The site considered here, on the flagellar protein FliJ from Bacillaceae, poses a mixed chemical problem. Its helices present aromatic and aliphatic side chains interspersed with acids, bases and amides. A binder has to cover the greasy patches while leaving nearby polar groups with either a partner or access to water.

Target sequence: MADSKTLEKLLDLRDRDKQTAQKDYKLSVERFEDVASEMYTLLKKKEDAEAAYQREIGEAPAFVGSLTSHSEYIAKLKTKIARLQTAVGNARKDMETKQDKLTAAYVETKKFERIIERKKEKHQAVVKAEESKQMDEISTLQFNKNRDW

Starting nanobody (VHH): QVQLQESGGGLVQAGESLRLSCAASGGTSSILTMGWFRQAPGKEREFVASISLIFGSTYAMDFVKGRFTISRDNSKNTLYLQMNSLKPEDTAVYYCAAGKRFAPSILEDFYDYWGQGTQVTVSS

The predicted pose of the binder on its target:
């Protein structure tokens, strides 16, 4: 059975693993957020361009040159968005892998923390029971002493 | 300013179900993720589950998989946590959290806004 010093050392090792996994995860989040924010910006620009195109269709007279320019811009945005989809997917997969590793490290740390806490609870219960026994013995001796008097 | 209000907590017996709600108000257009954390007495606050409001993806701890389900309504202003088969160890204050980041996360520092919490007590 591992002693308390050994368990505390194992907890420290698990905590260092957790900190390493957290750093790796945060870096992967930064990479994901870089590509995700770019894609989000392009999606917003496409949405705005589509709204502008709809307004122009509703105006009279409609100018073909302006409609062609809007349509070409929307097509360029769609192409950029399609190129980013692979990068976003790859970054998300890497980030999710790192999050699973971080989650596993948290679970391992909690396992050791619980083992240490249970050992402390058992020790404190033994100490409290021994203190209660000693107090009962003291009270009994004091009662008998007064009675013999 | 974003405000989160939890509701649906209470006292239940083991094996019963509860549904927690989190209503978000204020400048909610900046919120990209929402999640649930919980804190049992004398313990650190721990992650339960989260959802990306943009991608719809969810992440949840293994200890709640199969029992808890995170979801949102179609308006995207209310987050839910359906908690089934409750156990005494699920007793905690449950907090709703929201963040401006694109990714759901188990890390508290990824969340910018926090509710006041709702007490869930599961008796044996």
């Amino acid at each position: 059975m591992a002693d308390s010093k050994t368990l505390e050392k194992l907890l420290d090792l698990r905590d260092r693993d957790k900190q390493t996994a957290q750093k790796d995860y945060k870096l992967s989040v930064e990479r994901f957020e870089d590509v995700a924010s770019e894609m989000y910006t392009l999606l917003k620009k496409k949405e705005d361009a589509e709204a502008a195109y709809q307004r122009e269709i509703g105006e009279a007279p409609a100018f073909v040159g302006s409609l062609t320019s809007h349509s070409e811009y929307i097509a360029k945005l769609k192409t950029k968005i399609a190129r980013l989809q692979t990068a976003v997917g790859n970054a998300r997969k890497d980030m999710e892998t790192k999050q699973d590793k971080l989650t596993a490290a948290y679970v391992e740390t909690k396992k050791f923390e619980r083992i240490i806490e249970r050992k402390k609870e058992k020790h404190q219960a033994v100490v409290k029971a021994e203190e209660s026994k000693q107090m009962d013995e003291i009270s009994t001796l004091q009662f008998n002493k007064n009675r013999d008097w | 300013q974003v405000q989160l209000q939890e509701s649906g907590g209470g006292l239940v017996q083991a094996g019963e179900s509860l549904r927690l709600s989190c209503a978000a108000s204020g400048g909610t257009s900046s919120i990209l993720t929402m999640g649930w954390f919980r804190q049992a007495p004398g313990k650190e606050r721990e992650f339960v589950a989260s959802i990306s409001l943009i991608f719809g993806s969810t992440y949840a701890m293994d200890f709640v998989k199969g029992r808890f389900t995170i979801s949102r309504d179609n308006s995207k202003n209310t987050l839910y946590l359906q908690m089934n088969s409750l156990k005494p160890e699920d007793t905690a204050v449950y907090y709703c959290a929201a963040g401006k980041r694109f990714a759901p996360s188990i890390l508290e520092d990824f969340y910018d806004y926090w509710g006041q919490g709702t007490q869930v007590t599961v008796s044996s």

Residues are numbered sequentially along each chain, without an antibody numbering scheme. Every structure below is a model, and every gain, loss or tie is calculated rather than measured.

At the start, the nanobody's CDR3 loop reaches across the target from Gln22 and Tyr25 to Tyr40, with help from CDR2 and the framework. Each round applies one or two substitutions to the working design, the best one so far, and is compared with it.

## Round 1: Tyr59 and Asp109

Tyr59 to His in CDR2, together with Asp109 to Leu in CDR3, gives a far poorer predicted binder. The original tyrosine lies against the target's Gln99 and hydrogen-bonds to its Asp100 and Thr103, while the aspartate forms a salt bridge with target Lys26. Histidine has a shorter reach and leucine has no charge, so either could be responsible. The variant cannot be placed reliably on the target, and the starting sequence remains the working design.

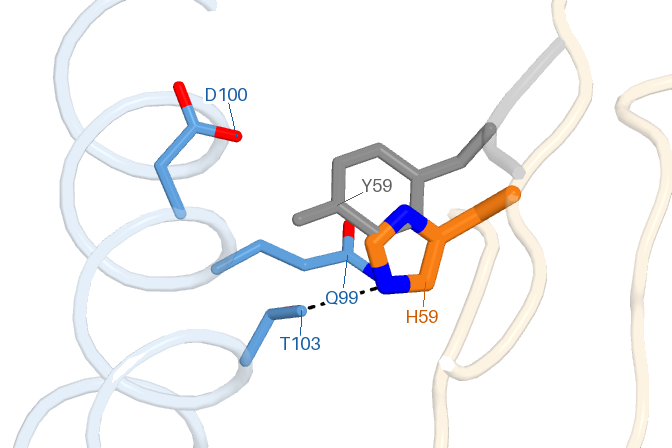
Tyr59 to His near target Gln99, Asp100 and Thr103, with the old side chain in gray, the new one in orange and target residues in blue. Throughout, dashed lines are the polar contacts of just the one model drawn; only those that persist from model to model count as bonds in the text.

## Round 2: Phe102 and Ser105

With Phe102 to Gly and Ser105 to Pro, both in CDR3, the design ranks far worse. The phenylalanine covers target Glu33, Ala36, Ser37 and Tyr40, and the serine hydrogen-bonds to target Tyr25. The pair removes both ring and hydroxyl, and may also reshape the loop, since glycine loosens a backbone and proline restricts it. No dependable model of the complex emerges, and both are dropped.

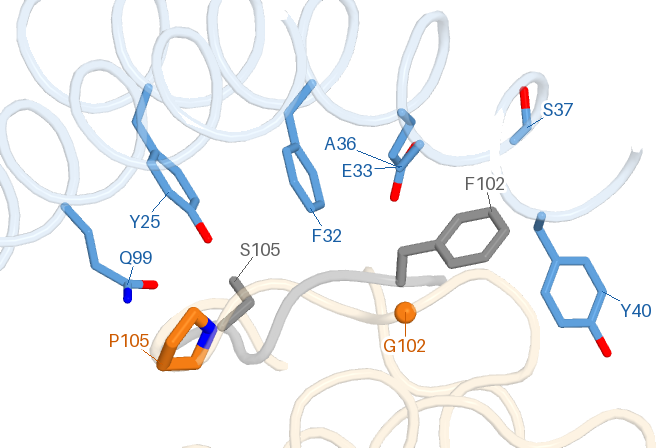
Phe102 to Gly and Ser105 to Pro, laid onto the earlier design's pose, with target residues including Tyr25, Glu33 and Tyr40.

## Round 3: Tyr59 and Phe102

Combining Tyr59 to Gln in CDR2 with Phe102 to Ala in CDR3 yields a much poorer predicted binder. Glutamine can hydrogen-bond but lacks the flat ring that rests on target Gln99, and alanine is probably too small to span target Glu33 to Tyr40. The binding arrangement becomes uncertain and the costs cannot be separated, so both aromatics stay.

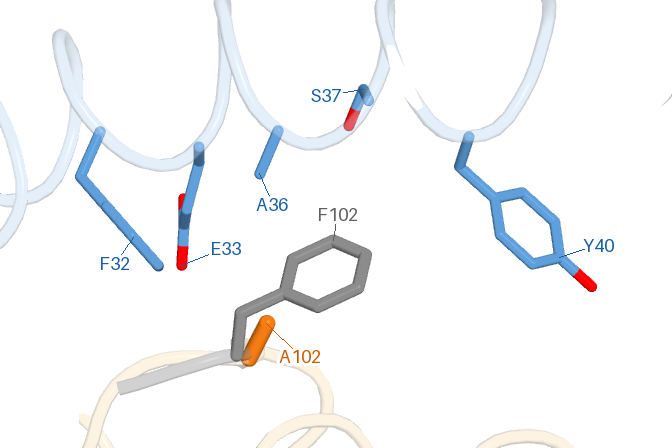
Phe102 to Ala beside target Phe32, Glu33, Ala36, Ser37 and Tyr40.

## Round 4: Leu107

Leu107 to Ala, in CDR3, ranks far worse and is discarded. The leucine nestles among target Gln22, Tyr25, Lys26 and Leu102, whereas the alanine variant has no trustworthy placement. Even glutamine and lysine offer carbon stems to pack against, and a methyl group presumably leaves too much of this surface uncovered.

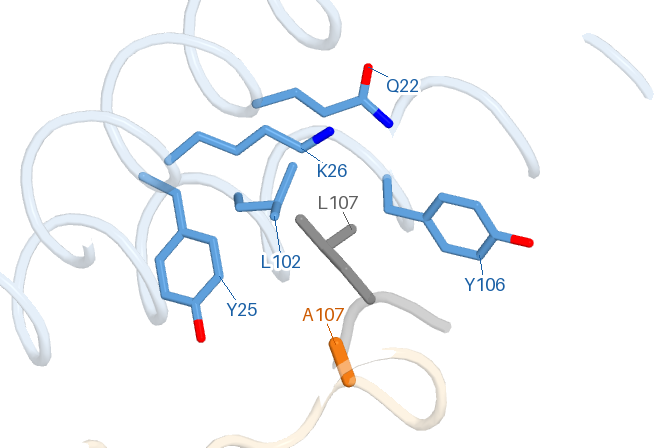
Leu107 to Ala among target Gln22, Tyr25, Lys26, Leu102 and Tyr106.

## Round 5: Lys100

Lys100 to Arg, in CDR3, produces a better predicted binder. Neither side chain touches the target consistently, so the contacts do not explain the gain. Arginine keeps the positive charge and might support the loop differently, but that is conjecture. Arg100 joins the working design.

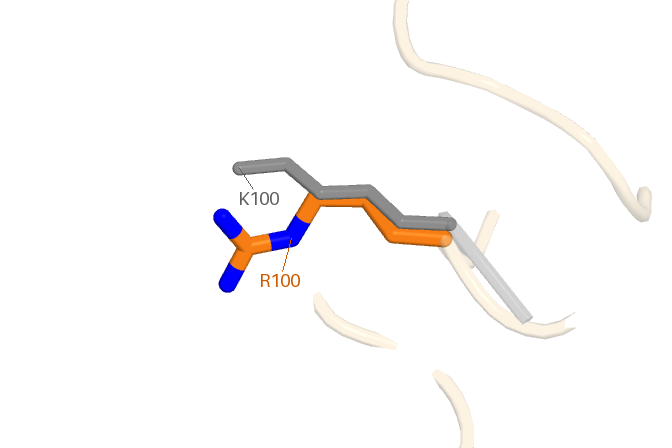
Lys100 to Arg, with no target residue close enough to be drawn.

## Round 6: Phe55

After Phe55 to Asp in CDR2, the design ranks much worse. In the working design this ring sits against target Phe32 and Ala36. A carboxylate is costly to strip of water and gains little from such nonpolar neighbours, which may be why the variant finds no convincing position on the target. Phe55 is retained.

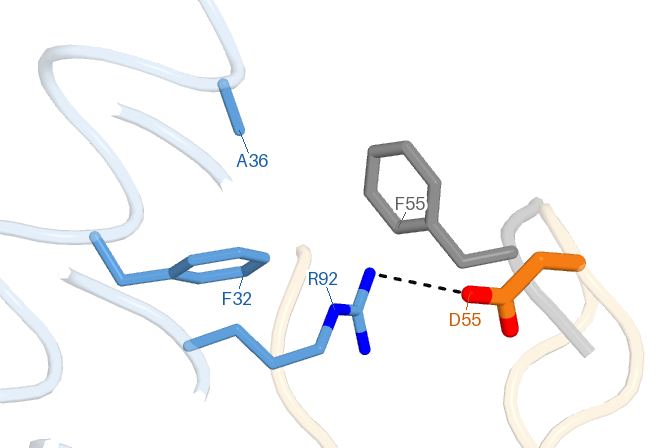
Phe55 to Asp near target Phe32, Ala36 and Arg92.

## Round 7: Ser105

Ser105 to His, in CDR3, ranks about the same as the working design. Histidine preserves the hydrogen bond to target Tyr25, adds one to Glu33 and leans on Val29 and Met95. Elsewhere the binder gains backbone hydrogen bonds, but its Arg101 loses a salt bridge with target Glu33, its Tyr59 a bond to target Asp100, and its Phe55 contact with target Phe32. The changes appear to cancel, and serine stays.

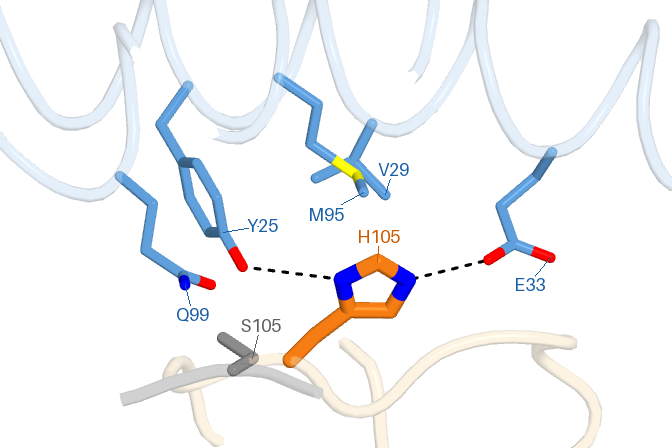
Ser105 to His with target Tyr25, Val29, Glu33, Met95 and Gln99.

## Round 8: Asp109

Asp109 to Gln, in CDR3, makes a far poorer predicted binder. The salt bridge with target Lys26 gives way to glancing contact with Gln22 and Lys26. Nearby, binder Leu107 slips off target Gln22, and binder Ile106 loses its backbone hydrogen bond to target Gln99. A neutral amide seems unable to secure this end of the loop, and it is not kept.

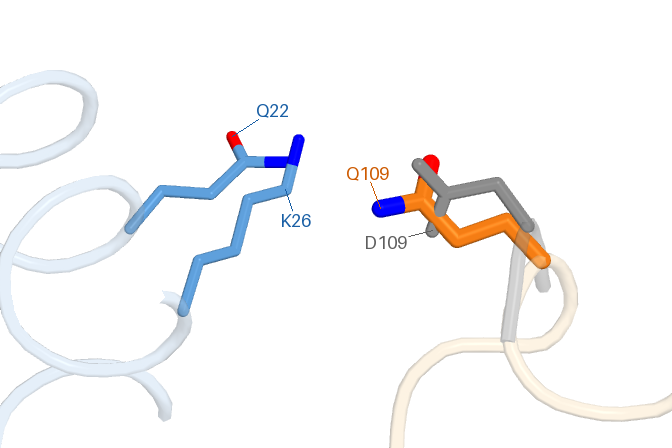
Asp109 to Gln beside target Gln22 and Lys26.

## Round 9: Asp109

Asp109 to Arg also ranks far worse. This CDR3 position now puts a positive charge next to target Lys26, replacing attraction with likely repulsion. Despite new hydrogen bonds elsewhere, binder Ile106 loses contacts with target Gln99 and Leu102, and the bridge from binder Arg101 to target Glu33 disappears. Together with the glutamine result, this suggests that the negative charge matters. Asp109 remains.

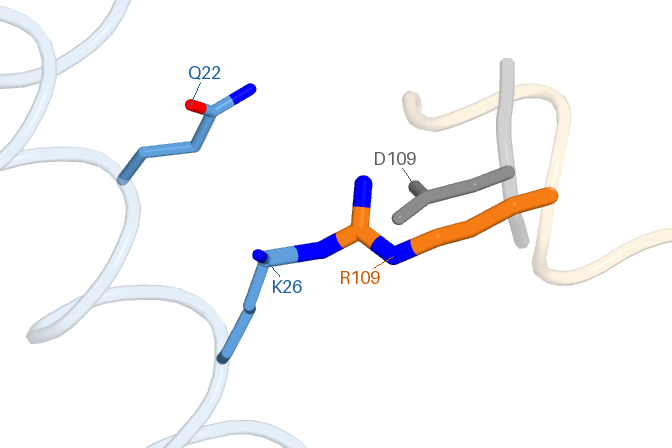
Asp109 to Arg beside target Gln22 and Lys26.

## Round 10: Ser105

The variant carrying Ser105 to Trp in CDR3 is a much poorer predicted binder. Serine's hydrogen bond to target Tyr25 is clear, but the tryptophan complex is too uncertain to interpret. Since histidine is tolerated, there is some room here, though perhaps not enough for a fused double ring. The substitution is set aside.

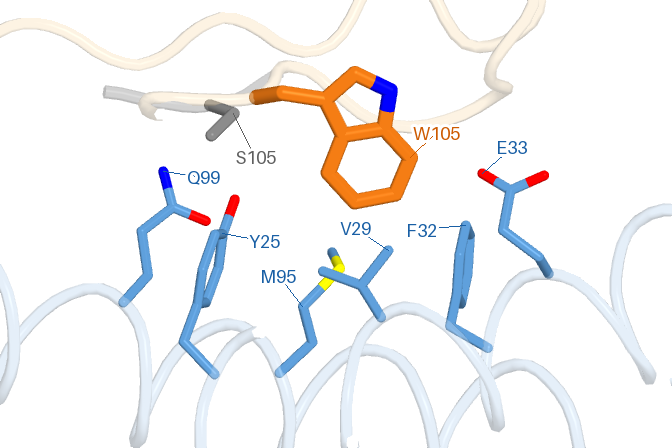
Ser105 to Trp amid target residues including Tyr25, Val29, Phe32 and Met95.

## Round 11: Phe110

Phe110 to Ile, in CDR3, leaves the design ranking far worse. The phenyl ring rests on target Tyr25, Lys26 and Val29, and without it no reliable binding geometry is found. Isoleucine is hydrophobic too, so the likely problem is shape: a shorter, branched side chain cannot offer the same broad face. The working design keeps Phe110.

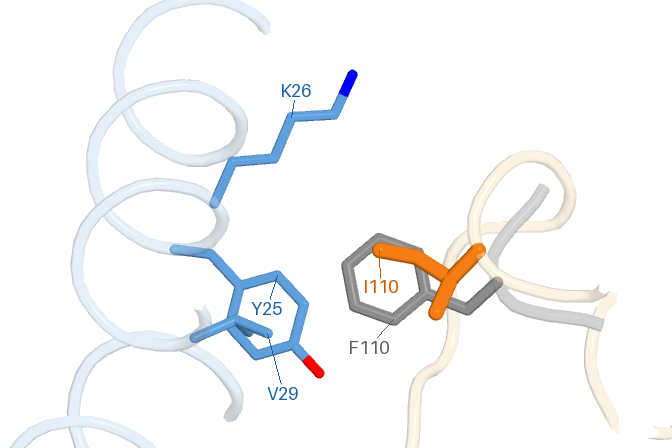
Phe110 to Ile near target Tyr25, Lys26 and Val29.

## Round 12: Ser57 and Pro104

Ser57 to Asp in CDR2, paired with Pro104 to Val in CDR3, ranks better. The serine has no lasting target contact, whereas the aspartate packs against target Arg92 and forms a salt bridge with it, albeit close to the like-charged target Glu96. Valine keeps proline's backbone hydrogen bond to target Tyr25 and adds one to Gln99, plausibly helped by a less constrained backbone. Target Glu33 trades its bridge with binder Arg101 for a backbone bond from binder Ala103. Neither substitution can be credited alone, and both are carried forward.

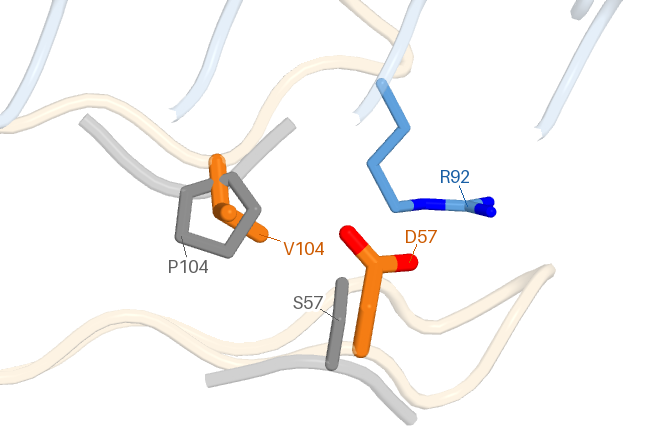
Ser57 to Asp and Pro104 to Val, with target Arg92.

## Round 13: Ser52

Ser52 to Asn, in CDR2, gives a better predicted binder and is adopted. Neither residue makes steady contact with the target. Binder Phe102 takes over from Ala103 in packing against target Phe32, while binder Ile106 stops packing on target Gln99. The effect may be indirect, and these shifts do not clearly account for it.

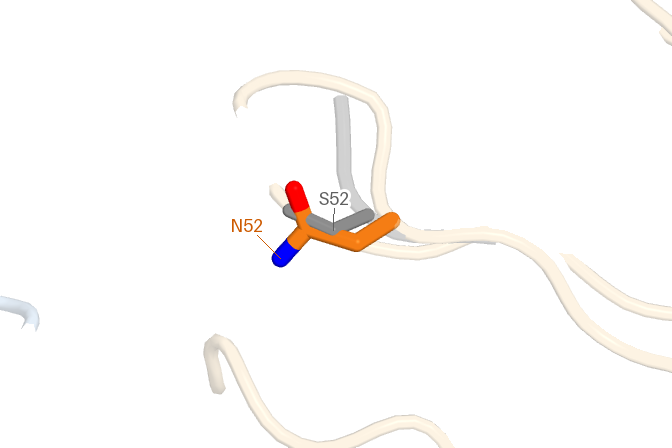
Ser52 to Asn, with no target residue near enough to be shown.

## Round 14: Leu107

With Leu107 to His in CDR3, the design ranks much worse. Leucine by now touches target Gln22, Tyr25, Lys26, Leu102 and Tyr106, but histidine reaches only Tyr25. Binder Tyr59 and Met61 also lose contact with target Thr103. Read alongside the alanine variant, this suggests a need for nonpolar bulk that a flat, polar ring does not meet. Leucine stays.

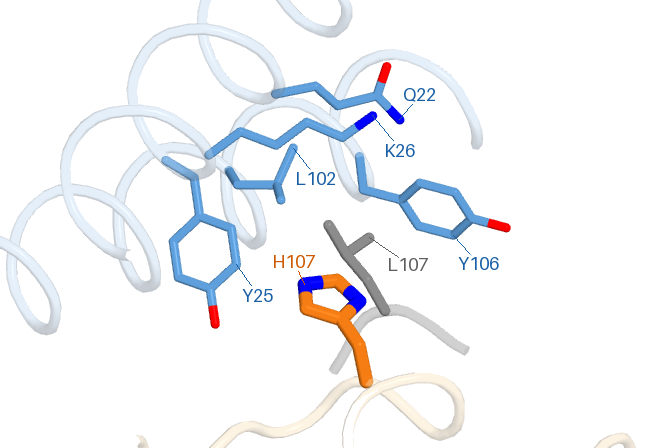
Leu107 to His among target Gln22, Tyr25, Lys26, Leu102 and Tyr106.

## Round 15: Phe102 and Val104

Phe102 to Asn with Val104 to Ser, both in CDR3, is a far poorer predicted binder. Asparagine holds on to target Phe32 but gives up Glu33, Ala36, Ser37 and Tyr40. The backbone hydrogen bond at binder position 104 moves from target Gln99 to Tyr25. In CDR2, Ile54 leaves target Tyr40, and Phe55 shifts from target Ala36 and Met39 to Phe32 and Arg92. Losing the ring could unseat this whole patch, although the serine may contribute. Both are discarded.

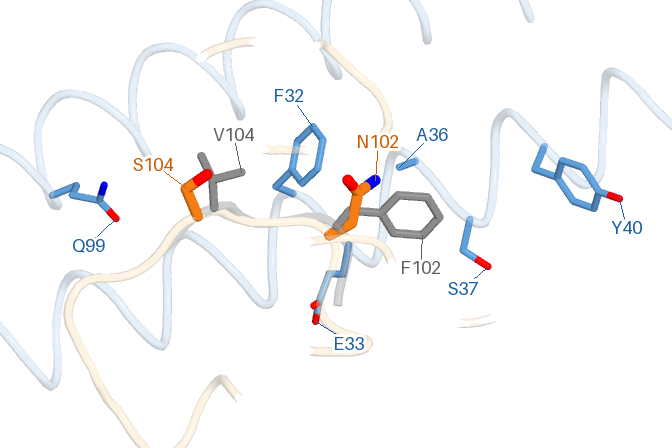
Phe102 to Asn and Val104 to Ser, with target residues including Phe32, Glu33, Tyr40 and Gln99.

## Round 16: Ile106

Ile106 to Phe, in CDR3, leaves the ranking essentially unchanged. Phenylalanine keeps the backbone hydrogen bond to target Gln99 and the packing on Leu102, Thr103 and Tyr106, and now leans on Gln99 too. Among the offsetting changes, binder Tyr59 loses its bond to target Thr103. The position seems to accept either hydrophobic shape, and isoleucine is retained.

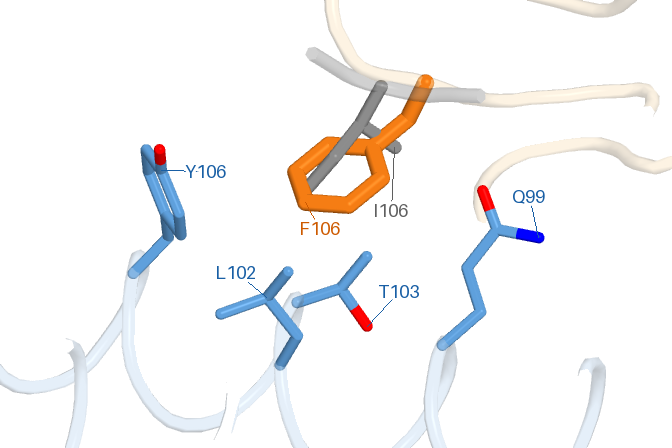
Ile106 to Phe against target Gln99, Leu102, Thr103 and Tyr106.

## Round 17: Arg101 and Ser105

Arg101 to Ser and Ser105 to Ala, together in CDR3, rank far worse. At position 101, packing on target Glu33 becomes a hydrogen bond. Ala105, lacking a hydroxyl, loses its bond to target Tyr25 and only grazes it. The binder framework gains contacts with target Tyr106, but binder Phe55 leaves target Ala36 and Met39, and Asp57 stops packing on target Arg92. The binder may have shifted, through either substitution or both, and neither is kept.

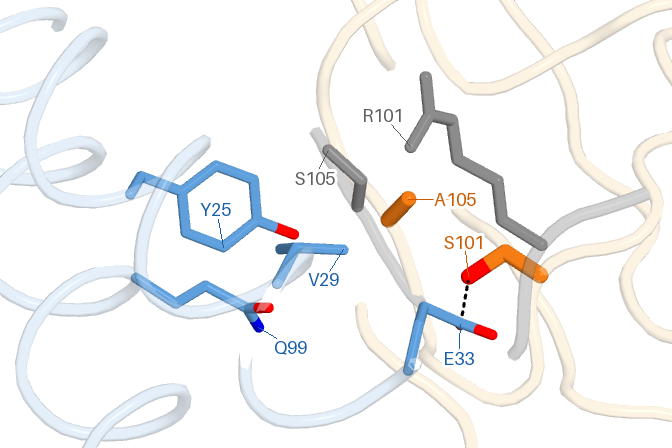
Arg101 to Ser and Ser105 to Ala near target Tyr25, Val29, Glu33 and Gln99.

## What the target wants from a binder

The best design is the one from round 13, carrying Ser52 to Asn, Ser57 to Asp, Lys100 to Arg and Pro104 to Val. It is a far better predicted binder than the start, with moderate confidence in its modelled interface.

Final sequence: QVQLQESGGGLVQAGESLRLSCAASGGTSSILTMGWFRQAPGKEREFVASINLIFGDTYAMDFVKGRFTISRDNSKNTLYLQMNSLKPEDTAVYYCAAGRRFAVSILEDFYDYWGQGTQVTVSS

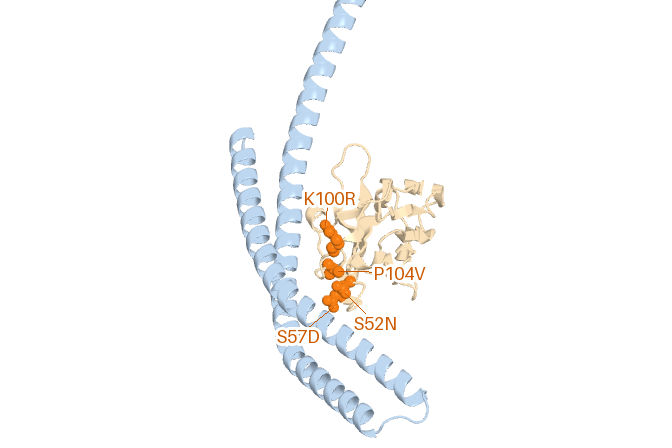
The whole final complex, with the target in pale blue, the binder in pale orange and side chains that differ from the start as orange spheres.

The predictions favor a hydrophobic CDR3 surface, with Leu107 and Phe110 around target Tyr25 and Lys26, and isoleucine or phenylalanine at position 106 against target Leu102, Thr103 and Tyr106. They also favor binder Phe55 over target Ala36 and Met39. Binder Phe102, spanning target Phe32 to Tyr40, and Tyr59, beside target Gln99, Asp100 and Thr103, look worth preserving, though both are only replaced in paired substitutions.

Among polar groups, the models prefer a negative charge at binder position 109 facing target Lys26, and a modestly sized hydrogen-bonding side chain at 105 for target Tyr25. Binder Asp57, facing target Arg92, is favored in combination with Val104. Asn52 and Arg100 help without steady target contact.

The changes to avoid, on these predictions, are shrinking Leu107 or Phe110, putting polar groups at binder positions 55 or 107, neutralizing or reversing Asp109, and placing tryptophan at 105.